Client: The target is a MORN repeat variant from Streptomycetaceae: MQRINFDDPDVGKDEDLRVVYRDELFTGEVEEFAGDARVALSTYRDGVPDGPTIEWYPDGTLRSKGSLRMGQVVGEFKDWHPNGVLAVSRIFDERTTLVEHYEWDRNGLPTLTWRFADEEAAHSAW
The starting nanobody, numbered sequentially, is: QVQLVESGGGLVQAGGSLRLSCAASGSISRFLQTGWYRQAPGKQRELVAAISNGGNITYADSVKGRFTLSRDNAKNTVYLQMNSLKPEDTAVYYCNVFSTRNYWGQGTQVTVSS

In silico complex, binder last:
Amino acid sequence: MQRINFDDPDVGKDEDLRVVYRDELFTGEVEEFAGDARVALSTYRDGVPDGPTIEWYPDGTLRSKGSLRMGQVVGEFKDWHPNGVLAVSRIFDERTTLVEHYEWDRNGLPTLTWRFADEEAAHSAW
Amino acid sequence: QVQLVESGGGLVQAGGSLRLSCAASGSISRFLQTGWYRQAPGKQRELVAAISNGGNITYADSVKGRFTLSRDNAKNTVYLQMNSLKPEDTAVYYCNVFSTRNYWGQGTQVTVSS
């Protein structure tokens, strides 16, 4: 899989905001740096976000992680506090609908807990 | 880097309507999910409505049929139209933007008097 730098002068976007590299729609990974530290790695197919997307704090600690399918959210997305404690989790179903959302403070105490299933808990499985 | 400006809250009588706006600014070219959450005193923040970048909307059961979420991608703005308001809808309403990272607005108060 080809990997290019976000700041490469040959990287651009077309009129539909798809990633283009050397005049072609890009398939591969795009990485971004803050100084010497890699802070982002994103996956594209034909210039469209498709596959893993990862961000780091400059010290190399994970900041966020998830996946896209044809530019749309899929599955679980996670976000971490700088101290490495999980901060946010979102879960999307295959129709890109949010079905779960959790948040925690820097000490790991819950600050948001939401599940679509809890709103439907009074209903039987018909 | 992302800044959220919420507006449209206020005091309204039960049965009334309000429209909340959240304008997002920053260097992010795409938002993956946007929406509204609310928090009444002494309670955890709860989902009101959210729209994914695929256009699919999730509503809390308590607001279905009364609230409508919409998005203007050209302005990076999400709207919440709140109709048939009830005293139970009284809360601070927060805009939430997800763009691989999580951003919250400052909150806008909605108060529904009986």

Consultant: All structures and binding effects here are computed predictions, not measurements.

Client: What happens with Leu32 to Gly plus Thr58 to Asn?

Consultant: Leu32, in CDR1, rests against target Leu68 and Val73. Thr58, in CDR2, contacts target Trp114 and hydrogen-bonds to Leu98's backbone. Predicted binding is much weaker. The binder shifts, Gly32 makes a backbone hydrogen bond with target Gly71, and Asn58 only grazes Leu98. Lost hydrophobic contact may be responsible, but neither edit can be singled out.

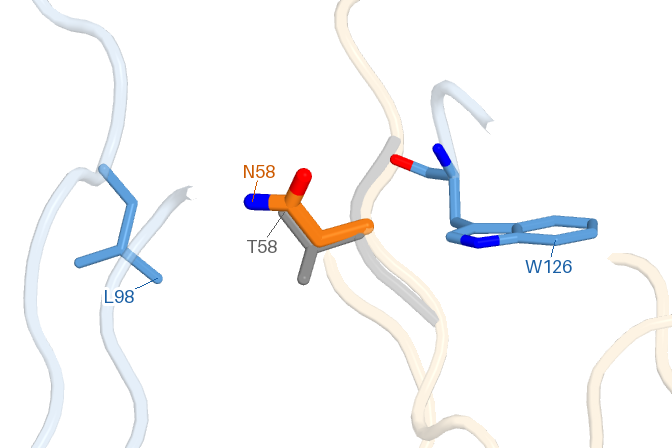
Thr58 to Asn near target Leu98 and Trp126, with the old binder overlaid on the new pose (old side chain gray, new orange, target blue). Only one of the repeated predictions is pictured each time, with dashes for its possible hydrogen bonds; the text follows the consensus of the predictions, so the two can differ.

Client: Back on the starting design, what about Asn96 to Tyr?

Consultant: This CDR3 asparagine hydrogen-bonds to target Arg90. The edit is predicted to be very harmful. No reliable binding arrangement emerges, perhaps because the ring is too bulky here.

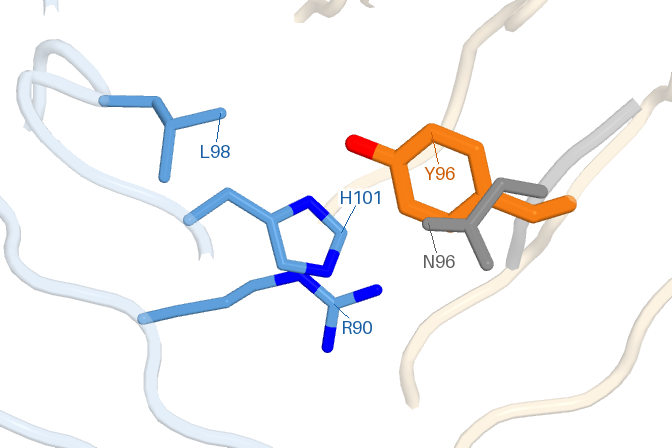
Asn96 to Tyr, with target Arg90, Leu98 and His101.

Client: And Asn53 to Asp?

Consultant: Asn53, in CDR2, hydrogen-bonds to the backbone of target Gly71 and Val73. The design comes out behind in the prediction. Aspartate merely brushes Gly71, probably because it lacks the amide's hydrogen-bond donor.

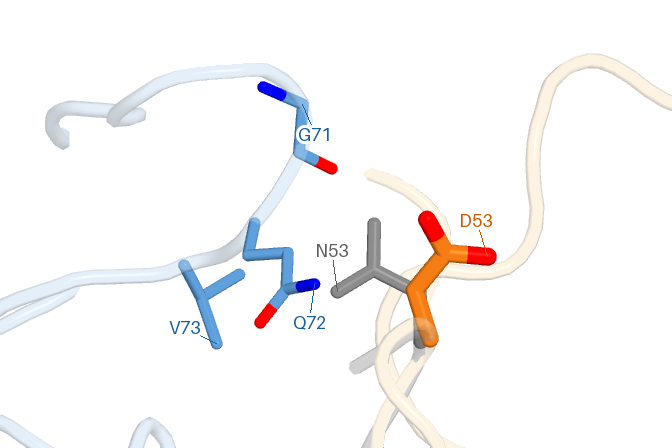
Asn53 to Asp, with target Gly71, Gln72 and Val73.

Client: How does Phe98 to Val fare?

Consultant: This CDR3 ring lies against target Phe77, Arg90 and Phe92. The predicted loss is large. The complex becomes uncertain, suggesting that valine cannot replace the ring's broad contact.

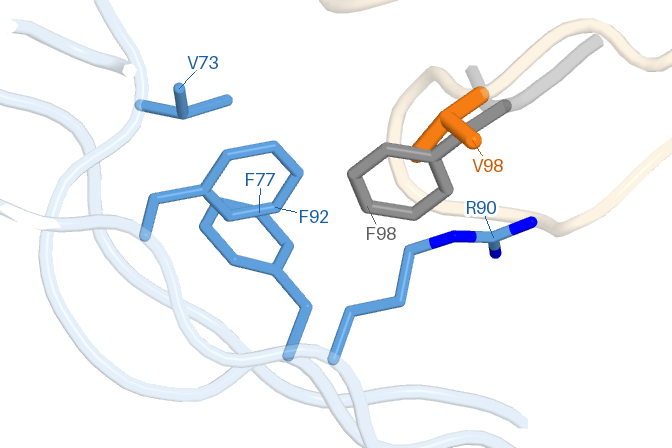
Phe98 to Val, with target Val73, Phe77, Arg90 and Phe92.

Client: What about Ser52 to Leu with Gly54 to Tyr?

Consultant: In CDR2, Ser52 hydrogen-bonds to target Thr96's side chain and backbone, while Gly54 skims target Gln72 and Thr96. The pair is predicted to be strongly deleterious. No trustworthy pose remains. Losing the hydroxyl or crowding the loop could each explain that.

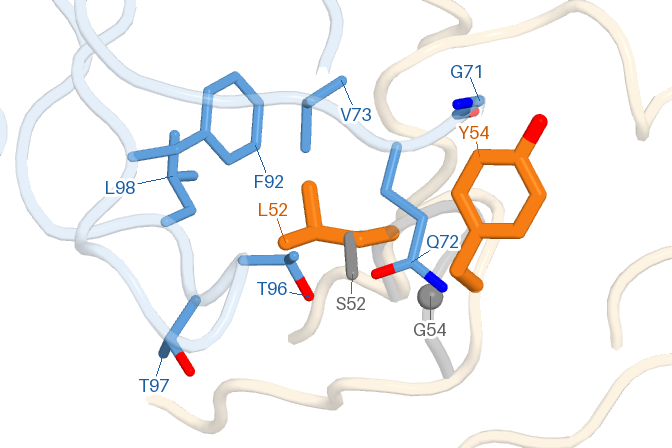
Ser52 to Leu and Gly54 to Tyr, overlaid on the earlier pose, with target Gly71, Gln72, Phe92 and Thr96.

Client: And Phe98 to Glu?

Consultant: Again this removes the ring from target Phe77, Arg90 and Phe92. Predicted binding is far weaker. The binder cannot be placed confidently, so a possible charge pair with Arg90 seems a poor substitute for aromatic packing.

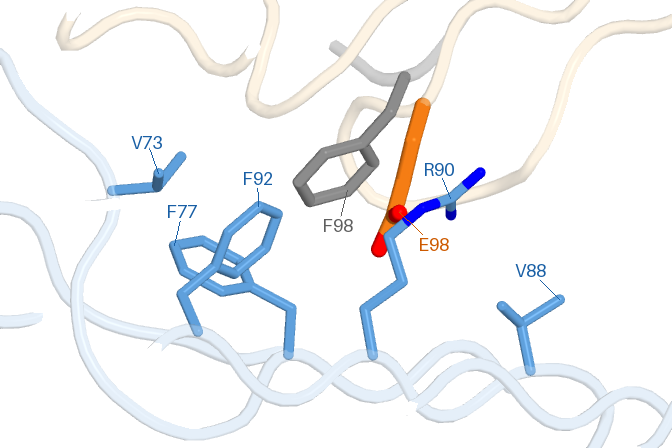
Phe98 to Glu, overlaid on the earlier pose, with target Phe77, Arg90 and Phe92.

Client: What does Arg101 to Glu do?

Consultant: Arg101, in CDR3, forms a salt bridge with target Glu55 but lies against the like-charged target Arg63. The edit is predicted to be neutral. Glutamate pairs with Arg63 instead, apparently trading one bridge for another. The starting design stays.

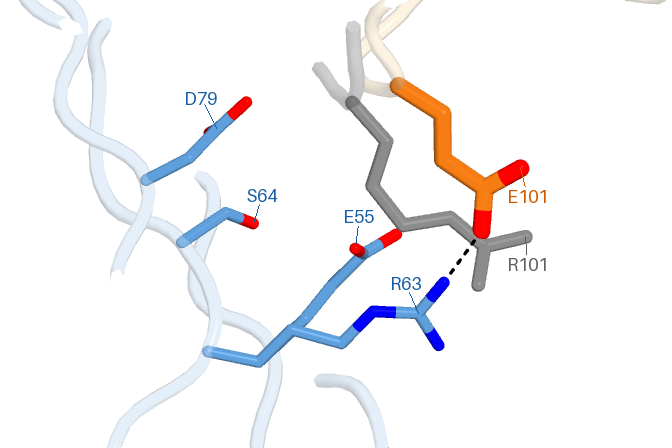
Arg101 to Glu, with target Glu55 and Arg63.

Client: What about Asn56 to Arg?

Consultant: Asn56, in CDR2, hydrogen-bonds to target Thr96 and the backbone of target Arg95. Predicted binding is stronger, making this the best design so far. Arginine keeps the backbone bond and stretches along target Arg95, Thr96 and Thr97. That combination probably outweighs repulsion from Arg95.

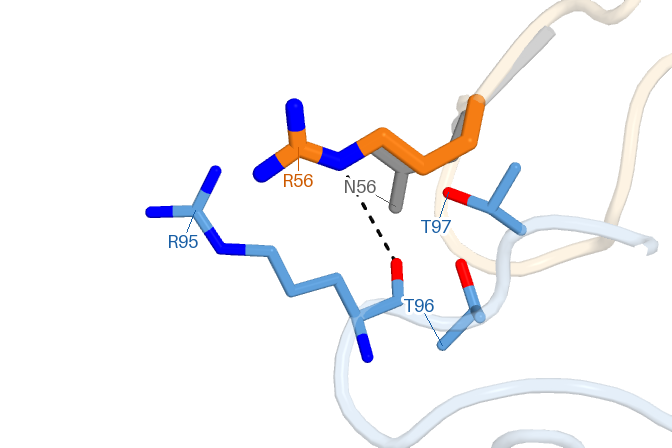
Asn56 to Arg, with target Arg95, Thr96 and Thr97.

Client: Keeping Arg56, what about Leu32 to Lys with Asn102 to Arg?

Consultant: Leu32 now touches target Leu68, Val73 and Phe77. Asn102, in CDR3, contacts target Val88 and hydrogen-bonds to Arg90 and Glu103. The design falls far behind in the prediction. Its placement is unreliable. Charge on a hydrophobic patch, or arginine beside target Arg90, could be the cause.

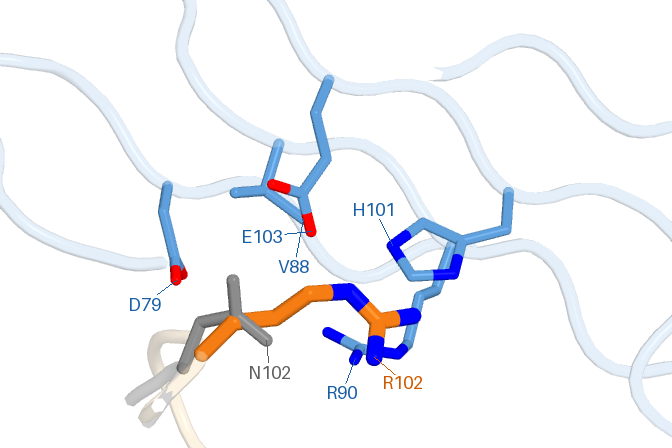
Asn102 to Arg, overlaid on the earlier pose, with target Val88, Arg90 and Glu103.

Client: And Arg30 to Asn with Gly54 to Phe?

Consultant: Arg30, in CDR1, leans on target Pro49, while Gly54 lightly touches target Gln72 and Thr96. Together the edits bring a large predicted loss. There is no dependable pose, and this design alone cannot separate their effects.

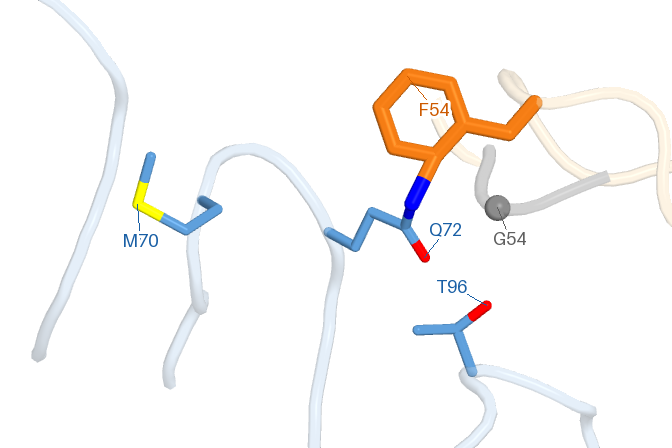
Gly54 to Phe, with target Met70, Gln72 and Thr96.

Client: What about Gly54 to Phe alone?

Consultant: Only the glycine beside target Gln72 and Thr96 changes. This is predicted to be very harmful. The pose is again uncertain, so this edit suffices to explain the previous loss. The loop may need glycine's small size or backbone flexibility.

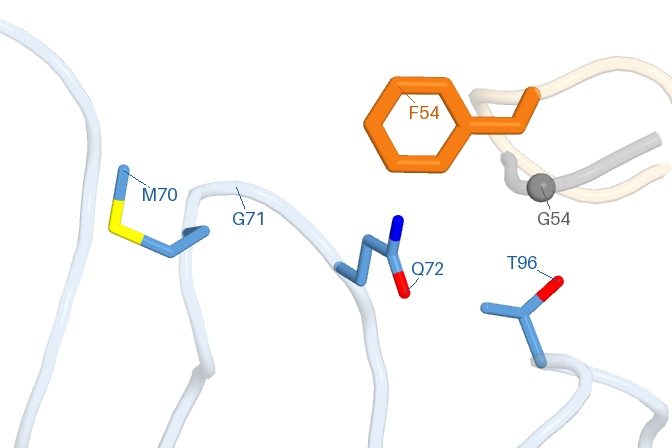
Gly54 to Phe, with target Met70, Gly71, Gln72 and Thr96.

Client: How about Asn102 to Asp?

Consultant: The asparagine sits on target Val88, hydrogen-bonding to Arg90 and Glu103. The edit is predicted to be beneficial and joins Arg56 in the best design so far. Aspartate forms a salt bridge with Arg90. That likely outweighs the nearby negative charges of target Asp79 and Glu103, and binder Trp104's lost contacts.

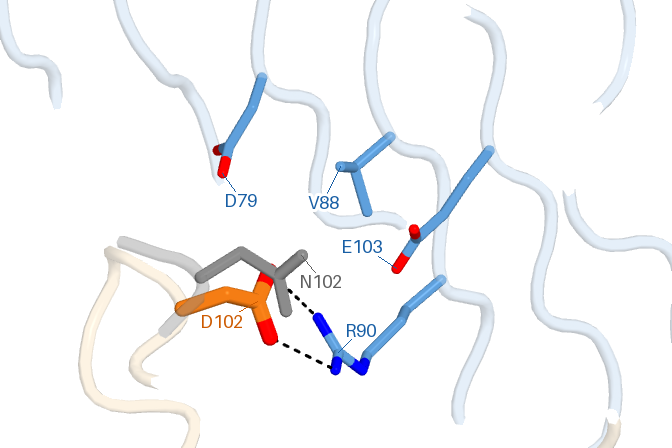
Asn102 to Asp, with target Asp79, Val88, Arg90 and Glu103.

Client: From there, what about Gly54 to Asn?

Consultant: Glycine still makes only glancing contact with target Gln72 and Thr96. Predicted binding is much weaker. Asparagine packs against Gln72 and hydrogen-bonds to Thr96, but binder Gln33 loses its bond to target Arg90. Even a modest side chain seems to disturb the wider fit.

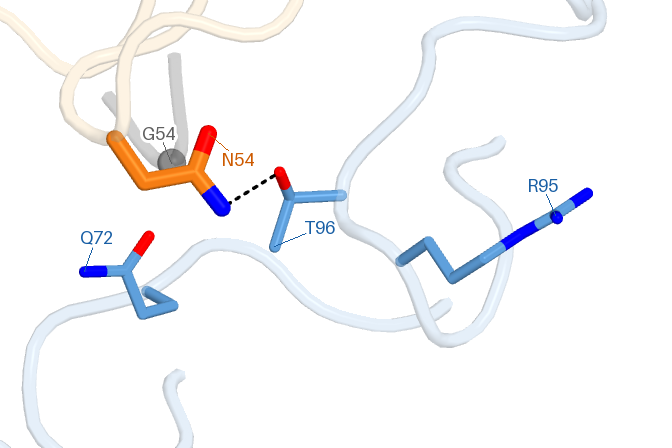
Gly54 to Asn, with target Gln72, Arg95 and Thr96.

Client: And Ile57 to Thr with Thr58 to Val?

Consultant: In CDR2, Ile57 has no lasting target contact, and Thr58 rests on target Trp114. The pair comes out ahead in the prediction, and both edits enter the best design so far. Thr57 remains uninvolved, while Val58 nestles against target Leu98, Trp114 and Phe116. Replacing a hydroxyl with a methyl plausibly suits that hydrophobic patch, though neither edit is tested alone.

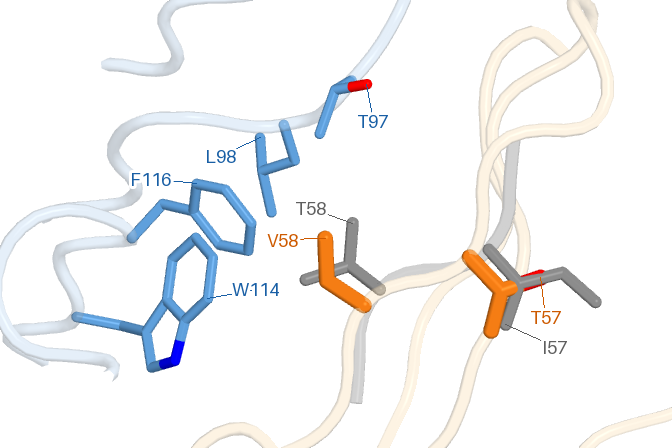
Ile57 to Thr and Thr58 to Val, with target Leu98, Trp114 and Phe116.

Client: On that design, what does Gly54 to Tyr do?

Consultant: It replaces the glycine skimming target Gln72 and Thr96. The prediction is a large loss. Tyrosine lies against Gln72, while binder Asn53 loses that contact and its bonds to target Gly71 and Val73. Here the side chain appears to dislodge its neighbor.

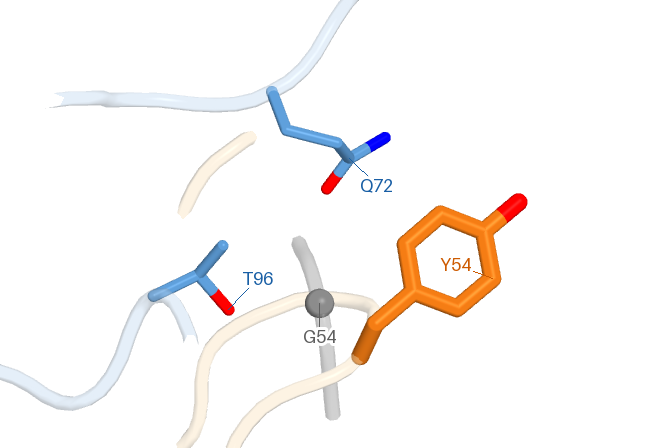
Gly54 to Tyr, with target Gln72 and Thr96.

Client: What about Asn53 to Thr?

Consultant: Asn53 bonds to the backbone of target Gly71 and Val73 and packs against Gln72. The edit is predicted to be strongly deleterious. Threonine scarcely reaches those residues, and binder Ser52 and Arg56 lose packing on target Thr96. As with aspartate, the missing amide is the likely reason.

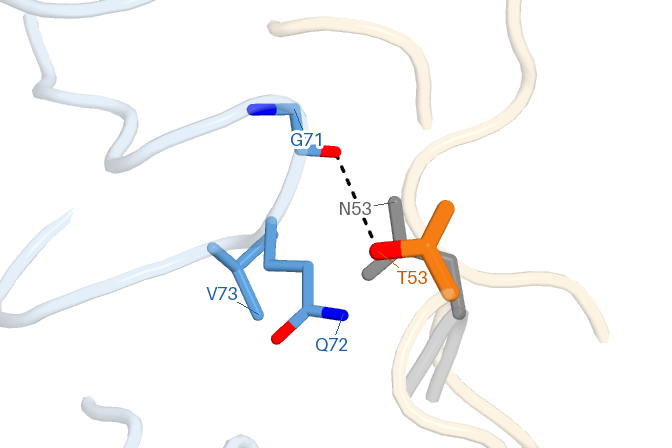
Asn53 to Thr, with target Gly71, Gln72 and Val73.

Client: And Val58 to Leu?

Consultant: Valine sits against target Leu98, Trp114 and Phe116. Leucine comes out far behind in the prediction. No convincing pose is found, which suggests that the patch has no room for the longer side chain.

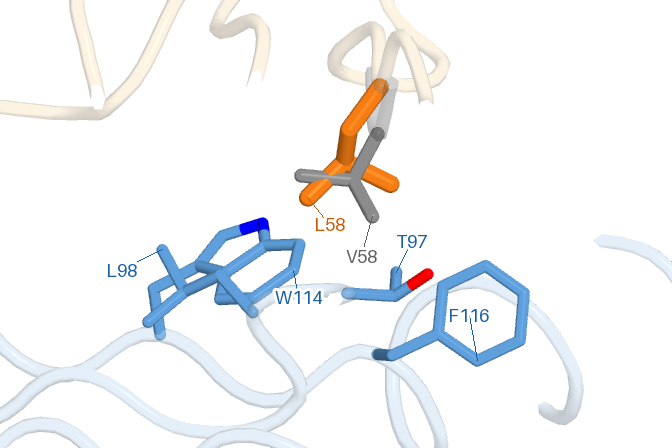
Val58 to Leu, with target Leu98, Trp114 and Phe116.

Client: How does Tyr59 to His do?

Consultant: Tyr59, in CDR2, has no consistent target contact. The edit is predicted to be harmless, with no clear gain, and is not kept. Histidine only brushes target Glu119, so the position probably contributes little.

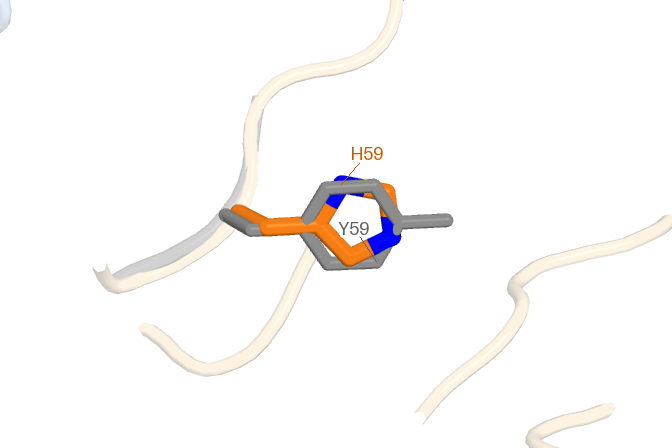
Tyr59 to His, with no target residue near enough to draw.

Client: And Arg56 to Tyr?

Consultant: Arg56 runs along target Arg95, Thr96 and Thr97, hydrogen-bonding to Arg95's backbone. Predicted binding is far weaker. Tyrosine covers the same residues but lacks the bond that both asparagine and arginine make, so packing alone seems insufficient.

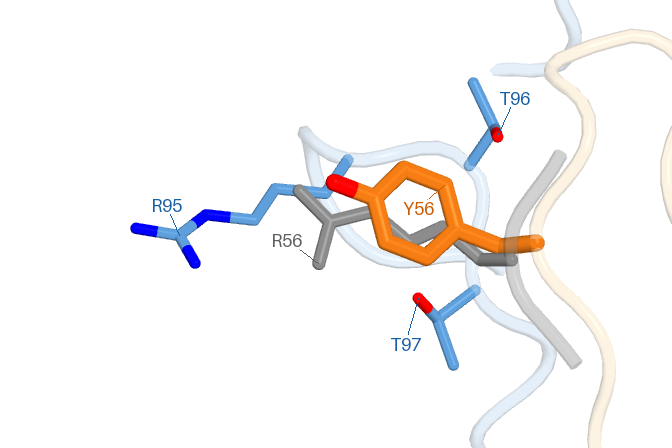
Arg56 to Tyr, with target Arg95, Thr96 and Thr97.

Client: Which design is best overall?

Consultant: The one carrying Asn56 to Arg, Ile57 to Thr, Thr58 to Val and Asn102 to Asp. Its interface is confidently modelled, and its predicted binding is much stronger than the starting design's. Its sequence is: QVQLVESGGGLVQAGGSLRLSCAASGSISRFLQTGWYRQAPGKQRELVAAISNGGRTVYADSVKGRFTLSRDNAKNTVYLQMNSLKPEDTAVYYCNVFSTRDYWGQGTQVTVSS

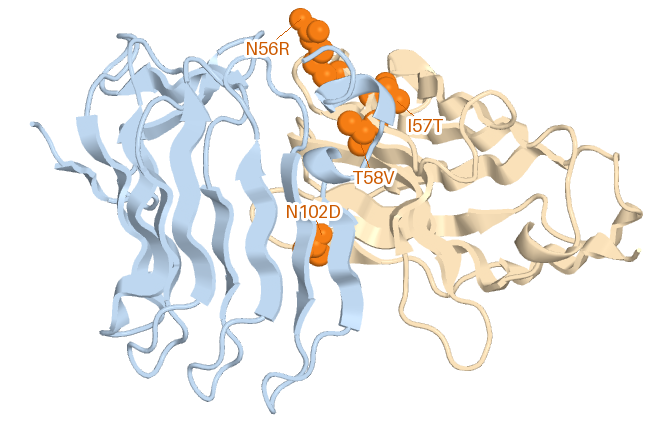
The final complex, with the target pale blue, the binder pale orange and the changed side chains as orange spheres.

Client: What does this target want from a binder?

Consultant: The predictions favor surrounding target Arg90 with the binder's hydrogen-bonding Gln33 and Asn96, a negative Asp102, and an aromatic Phe98 that also reaches target Phe77 and Phe92. In CDR2, they favor Asn53's amide against the target backbone, glycine at 54, an Arg56 that both bonds and packs, and a compact hydrophobic Val58 against target Leu98, Trp114 and Phe116.

Binder Leu32 supplies hydrophobic contact and Ser52 hydrogen bonds, though neither is edited alone. Framework Tyr37, Arg45 and Leu47 add untested contacts around target His101, Leu112 and Trp114. Binder position 101 accepts either charge, and 59 tolerates histidine.

The predictions argue against adding a side chain at binder position 54, enlarging 58 or 96, removing the ring at 98, or giving up the hydrogen bonds to the target backbone at 53 and 56.